Minibinder design against a cupin-superfamily mannose-6-phosphate isomerase-like protein

A loop proline, covered by one face of the binder's third helix, was the landmark of the site on this target, a mannose-6-phosphate isomerase-like protein from Pseudomonadota. All structures, and all judgments of whether binding rose, fell or held, were computed rather than measured.

Target sequence: MKASLSELLARIPGAPSPQSPAAERFAQGFSHGSMSVGLYAPAGSDLQQPHRRDELYIIQAGAGELVIAEVRHAFVAGDVFFVGSGVEHRFENFSADFSTWVIFWGPAGGESQT

Starting binder, 85 residues: SPEARQLLELSRRNLALAQQVLRVAERRPGSGPAKAAVAALAVATRNPHEPPAPEEGTAESDERWVRAVIRRNERQIRELERELQ

A model of the two together, with the target as the first chain:
Amino acid sequence: MKASLSELLARIPGAPSPQSPAAERFAQGFSHGSMSVGLYAPAGSDLQQPHRRDELYIIQAGAGELVIAEVRHAFVAGDVFFVGSGVEHRFENFSADFSTWVIFWGPAGGESQT
Amino acid sequence: SPEARQLLELSRRNLALAQQVLRVAERRPGSGPAKAAVAALAVATRNPHEPPAPEEGTAESDERWVRAVIRRNERQIRELERELQ
């Protein structure tokens, strides 16, 4: 299975939704089992709500900051972030060309070692 | 702006629902009504990029997530109110 960056970027912005009245800034790539891969390219403000599942961000382009539980982390393309289930986070001060791969997996509440 | 006012109304709705869900979840953690309330909040606050979880969370993880929703929407309300002044 392959997710083409150029094809996914061409689908953003997508249709409006209740949480993104102007337009959605996400395109789904593929999934297998609980795992999914997509591309997220917020514009202006990051309006996402907290996630119930574990998540990985792989910065595809641009620069900015990811605030995780009120701790500010600068990023550039190629950086990787893990954000656990239920952890509040938001992208801020990001460049106009910012986009990131988003990978979700596991149950609501995230995976545990037991 | 019309967009900011629409987002403010959405944030207020999300906050009110999340606060009610927290009260239900705290009363009888892990109960049928608590799980149903958490599921309703998940539908109401659905992110397009977050697919549905295949398995439910624990009472503790559900409460942690509901509290995160409350904090996020409280922040958004404050920011949007400042913008609309």

That proline was target Pro50, and binder Trp65, Ala68, Val69 and Arg72 gathered around it. The binder's long loop after helix 2 crossed an aromatic patch formed by target Phe26, Tyr40 and Phe104, while helix 1 lay beside target Gln19 and Pro21. Each round started from the baseline, meaning the best design so far.

Round 1. I'd call Leu10Ile, Thr45Tyr, Ser61Asn and Ala68Val together a heavy loser for predicted binding. The original residues had touched target Gln19, Gln49, Gly109 and Pro50, respectively. The variant could not be placed reliably, so crowding by the larger side chains was only a possible cause. The starting design remained the baseline.

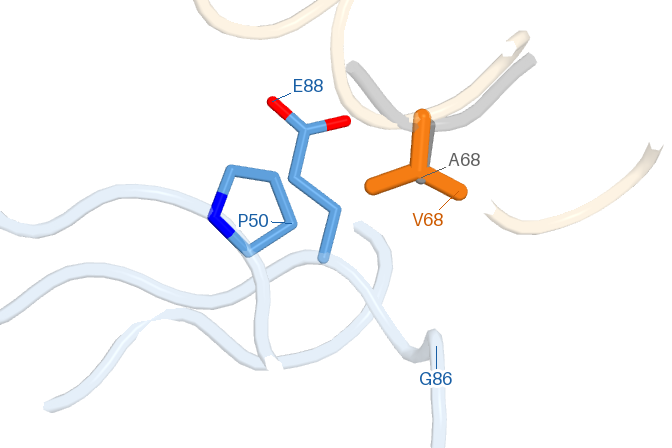
Ala68Val near target Pro50, Gly86 and Glu88, with the old side chain gray, the new one orange and target residues blue. The close-ups each come from a single predicted structure, whose polar contacts are dashed; only those that persist from model to model count as bonds in the text.

Round 2. Given His49Ile and Arg72Thr, the binder was predicted to bind better. Binder Ile49 lost histidine's hydrogen bond to target His51 but still lay against that residue and the aromatic patch, a natural partner for a hydrocarbon side chain. Binder Thr72 kept contact with target Pro50, giving up arginine's hydrogen bonds to the target backbone but also its positive charge beside target Arg90. Either substitution may have helped, and both entered the baseline.

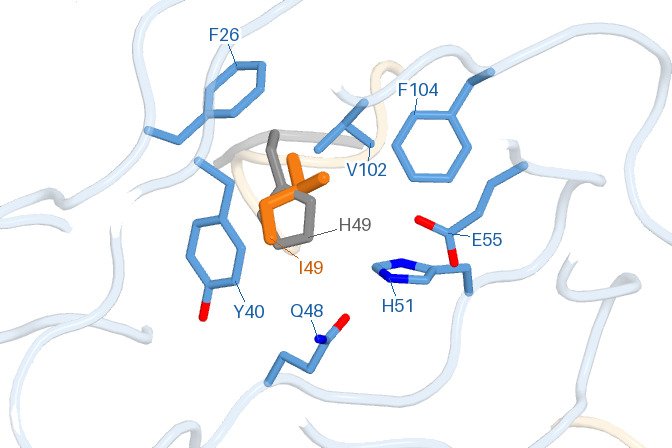
His49Ile among target Phe26, Tyr40, His51 and Phe104.

Round 3. Once Asn47Thr and Asp62Tyr were introduced, the modelled interaction stayed about as strong. Binder residue 47 switched its hydrogen bond from the backbone of target Gln49 to target Ser20. Binder Tyr62 only grazed target Arg52, where aspartate had formed a salt bridge. Shifted loop contacts may have compensated. Neither substitution was kept.

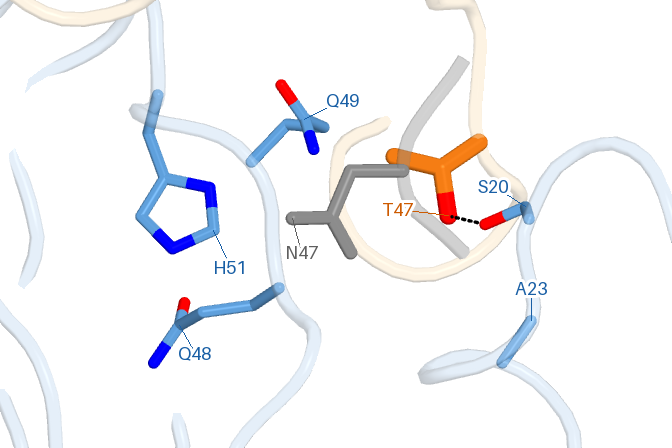
Asn47Thr near target Ser20, Gln49 and His51.

Round 4. With Gln6Val and Leu10Ile, binding held steady, per the model. Both positions lost touch with target Pro21, although binder Ile10 still met target Gln19. This suggested that those helix 1 contacts with the proline contributed little. The baseline stood.

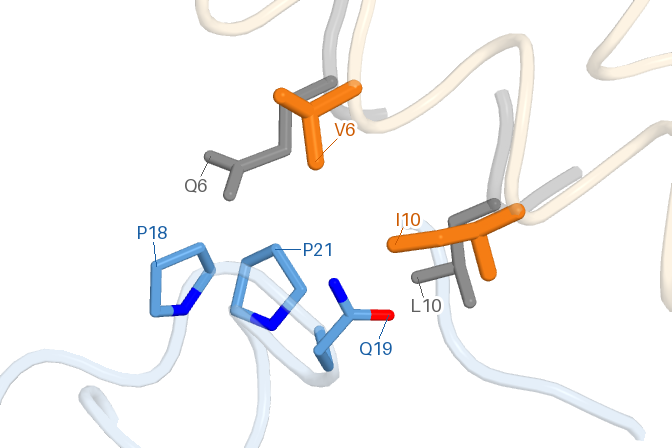
Leu10Ile and Gln6Val beside target Pro18, Gln19 and Pro21.

Round 5. I'd call Asn14Gln with Arg46Tyr neutral for predicted binding. The longer amide at binder position 14 traded a hydrogen bond to target Gln19 for a faint contact with target Gln49. Binder Tyr46 merely brushed target Gln19, as arginine had. Neither was carried forward.

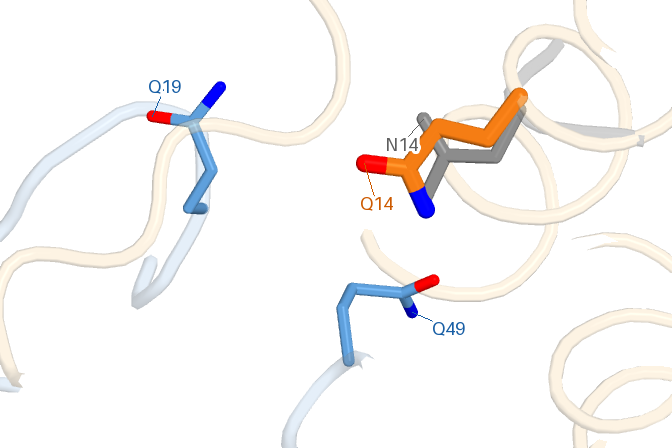
Asn14Gln with target Gln19 and Gln49.

Round 6. Given Leu10Tyr and Thr45Tyr, the binder was expected to bind worse. Binder Tyr10 retained target Gln19 but lost Pro21, and binder Tyr45 found no lasting partner where threonine had skimmed target Gln19 and Gln49. The rings apparently added bulk without useful packing at this polar edge, and both were dropped.

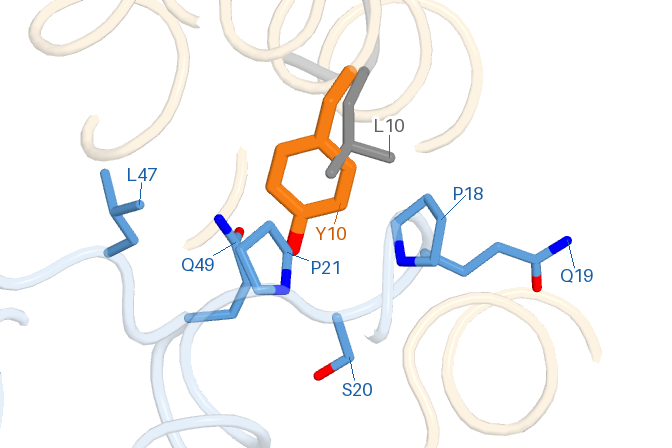
Leu10Tyr near target Gln19, Pro21 and Leu47.

Round 7. Once Gln6Trp, Val38Gln, Ala68Leu and Thr72Glu were introduced, the computed interaction weakened sharply. Binder Trp6 reached target Pro18 and binder Leu68 added target Gly86, while binder position 38 lost its light touch on target Arg52. Binder Glu72 stayed on target Pro50 but set a negative charge near target Glu88, whose contact with binder Arg71 vanished. Repulsion was a plausible cause, though not isolated. The baseline was unchanged.

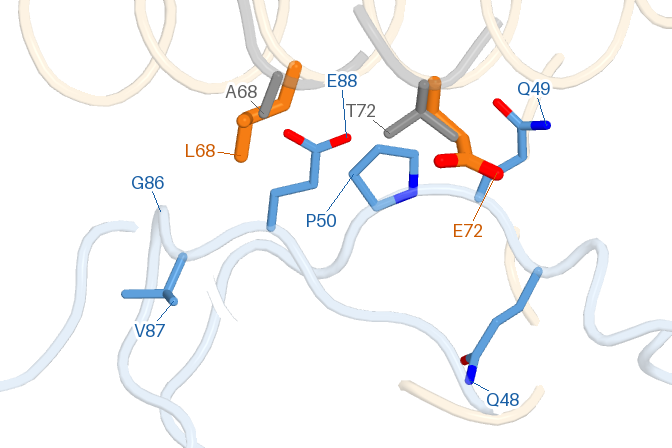
Thr72Glu and Ala68Leu beside target Pro50, Gly86 and Glu88.

Round 8. Ser61Thr and Arg64Lys were tried, and modelled binding stayed level. Binder Thr61 rested on target Gly109 as serine had. Binder Lys64 replaced arginine's glancing contacts with a hydrogen bond to the backbone of target Ser85, for no evident gain. Neither was retained.

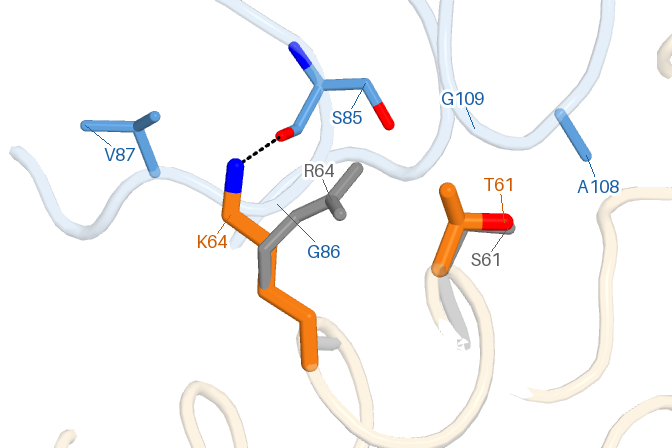
Arg64Lys and Ser61Thr near target Ser85, Gly86 and Gly109.

Round 9. I'd call the set of Leu10Ala, Ile49Pro, Pro54Thr and Gln76Arg a predicted winner. In the binder, Ala10 left the interface, Thr54 only grazed target Ser34, and Pro49 sat at the patch's edge on target Glu24 and Phe26. Binder Arg76 hydrogen-bonded to the backbones of target Leu47 and Gln48, as suits a side chain rich in donors, and binder Asn47 gained bonds to the target backbone. These may have outweighed the lost packing, but no substitution could be credited alone. All four joined the baseline.

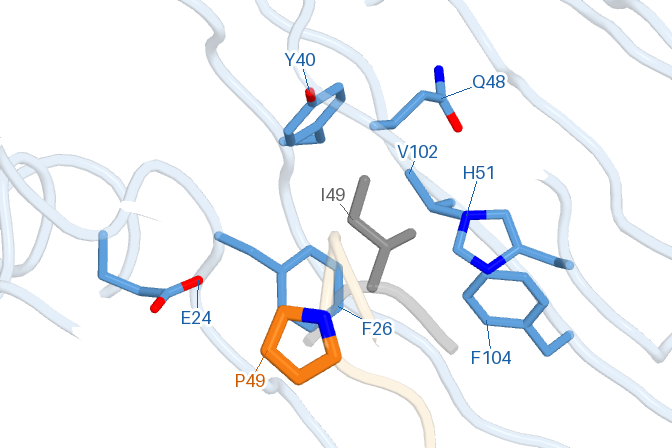
Ile49Pro with target Glu24, Phe26, Tyr40 and Phe104.

Round 10. Given Val38Arg, Pro49Arg, Pro51Arg and Arg75Ser, the binder was predicted to bind less well. Binder Arg49 formed a salt bridge with target Glu24, but binder Arg51 left target Ser36, binder Ser75 left target Arg90, and binder Arg38 found no stable partner. Hydrogen bonds to target Gln19 also broke. Removing both prolines may have loosened the binder's loop. The set was discarded.

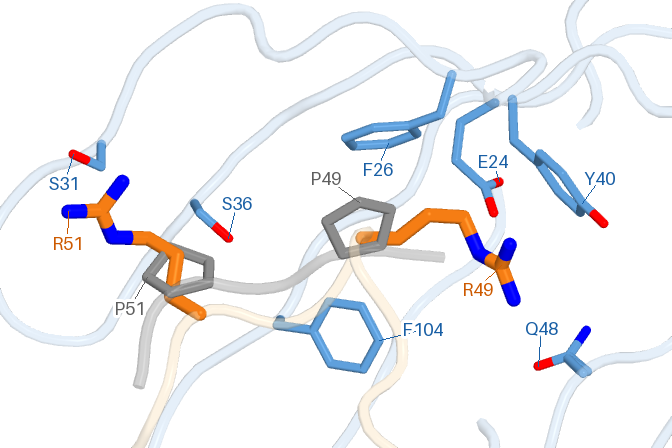
Pro49Arg and Pro51Arg near target Glu24, Phe26, Ser36 and Tyr40.

Round 11. Once Ala53Val and Glu56Asp were introduced, the predicted affinity persisted essentially unaltered. Binder Val53 added target Arg52 to alanine's contacts with target Arg53 and Ala108, while either acid at binder position 56 scarcely reached target Ala108. The baseline held.

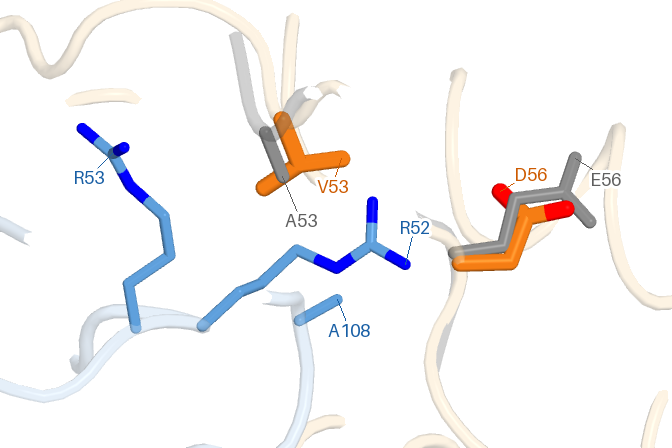
Ala53Val and Glu56Asp beside target Arg52, Arg53 and Ala108.

Round 12. With Pro49Ile and Ala53Val, binding held steady, per the model. Binder Ile49 spread across the aromatic patch again, and binder Val53 behaved as in the previous round, but binder Asn47 lost the hydrogen bonds gained in round 9. Packing and hydrogen bonding seemed to trade evenly, and the baseline stayed.

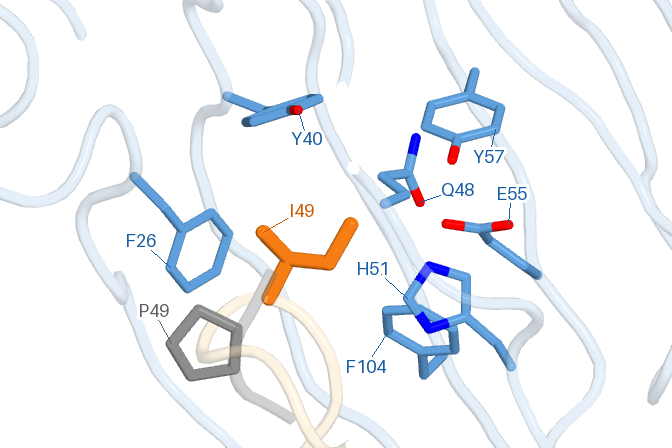
Pro49Ile among target Phe26, Tyr40, His51 and Phe104.

Round 13. I'd call Glu3Ile, Pro49Ile, Ala53Val and Glu55Asp together a winner for computed binding. Binder Ile3 settled against target Pro21 and Ala22, a nonpolar surface that glutamate had not engaged. Binder Asp55 stayed on target Pro107 and bonded to the backbone of target Ala108 through its side chain instead of its main chain. Binder Ile49 covered the patch, and binder Val53 met target Arg53 and Ala108. Since that pair had been neutral in round 12, the gain probably depended on Glu3Ile, Glu55Asp or both. This variant became the baseline.

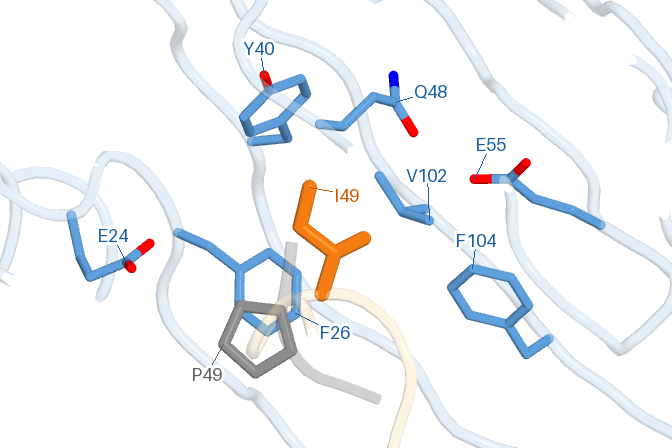
Pro49Ile with target Glu24, Phe26, Tyr40 and Phe104.

Round 14. Given Asn14Ser, Val53Trp, Asp62Trp and Thr72His, the binder was expected to bind far worse. The replaced residues had supplied a hydrogen bond to target Gln19, the salt bridge to target Arg52, and packing against target Arg53, Ala108 and Pro50. No dependable arrangement of the complex emerged, so a poor fit of the tryptophans remained a guess. Nothing was kept.

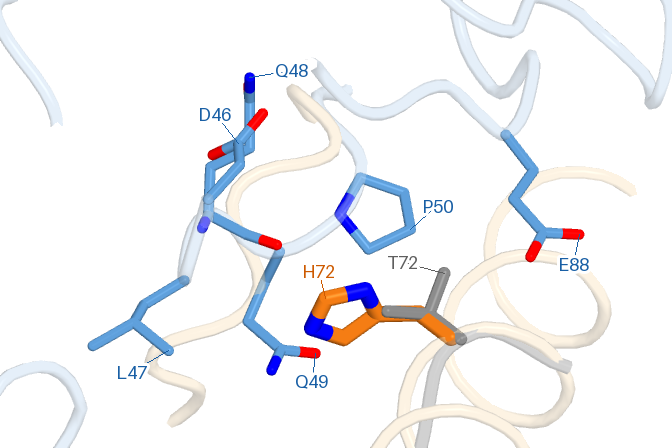
Thr72His, laid onto the earlier design's pose, near target Gln48, Pro50 and Glu88.

Round 15. Once Pro51Arg and Val69Glu were introduced, the modelled interaction weakened greatly. Binder Arg51 left target Phe104 and reached target Ser31 and Gly33. Binder Glu69 hydrogen-bonded to target Gln49 but put a charge against the nonpolar ring of target Pro50, and bonds to target Gln19 disappeared elsewhere. Either exchange of a nonpolar residue for a charged one could have been costly. The baseline stood.

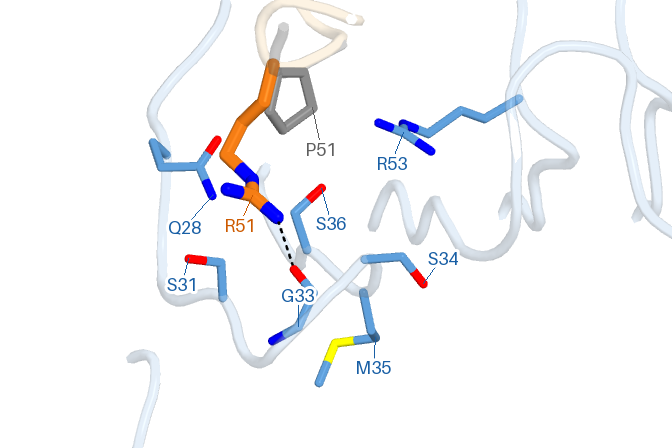
Pro51Arg near target Ser31, Gly33 and Ser36.

Round 16. Ile3Ala, Ile49Pro, Trp65Tyr and Thr72Ser were tried, and binding dropped steeply, per the model. Binder Pro49 still covered the patch and binder Ser72 still touched target Pro50, but binder Ala3 lost target Pro21. Binder Tyr65 lacked tryptophan's hydrogen bond to the target Pro50 backbone and its contact with target Gly86. Because proline had been tolerated at binder position 49, the other three substitutions were likelier causes. None was adopted.

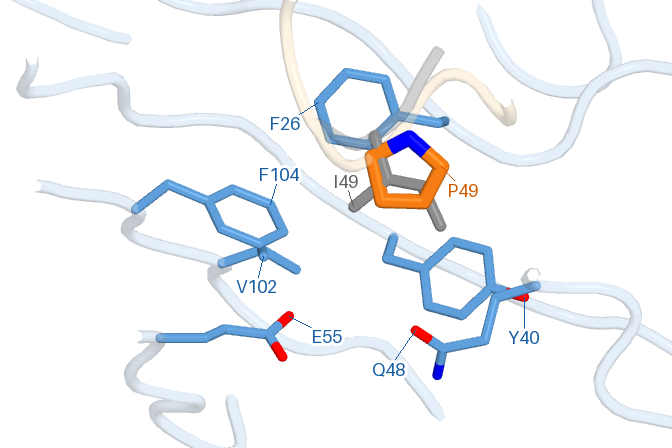
Ile49Pro among target Phe26, Tyr40 and Phe104.

The best design overall came from round 13: SPIARQLLEASRRNLALAQQVLRVAERRPGSGPAKAAVAALAVATRNPIEPPVTDEGTAESDERWVRAVIRTNERRIRELERELQ

It carried Glu3Ile, Leu10Ala, His49Ile, Ala53Val, Pro54Thr, Glu55Asp, Arg72Thr and Gln76Arg. It was predicted to bind far better than the start, with a confidently modelled interface.

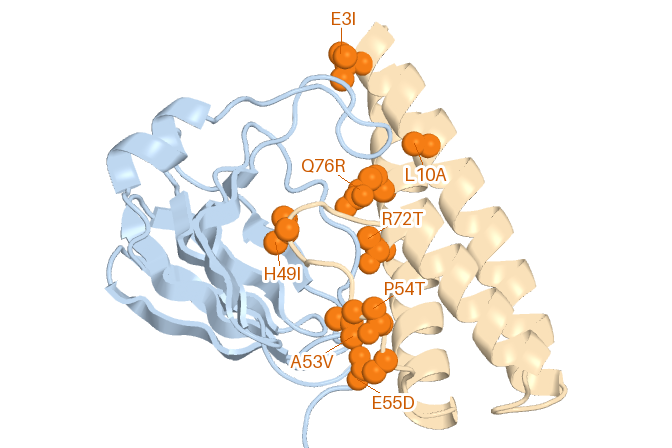
The whole final complex, with the target pale blue, the binder pale orange and side chains that differ from the start as orange spheres.

The predictions favored a binder that surrounded target Pro50 with uncharged side chains: tryptophan at 65 and compact residues at 68, 69 and 72. Over the aromatic patch they favored isoleucine or proline at binder position 49 and proline at 51. Around these, the best design paired binder Asp62 with target Arg52, binder Arg71 and Arg75 with target Glu88, and binder Arg76 and Asp55 with the target backbone, while binder Ile3 covered target Pro21 and Ala22. They argued against acids at binder positions 69 and 72, arginine at 49 or 51, tyrosine at 45, tryptophan at 53 or 62, and replacing Trp65, although each of these warnings came from substitutions tested in combination.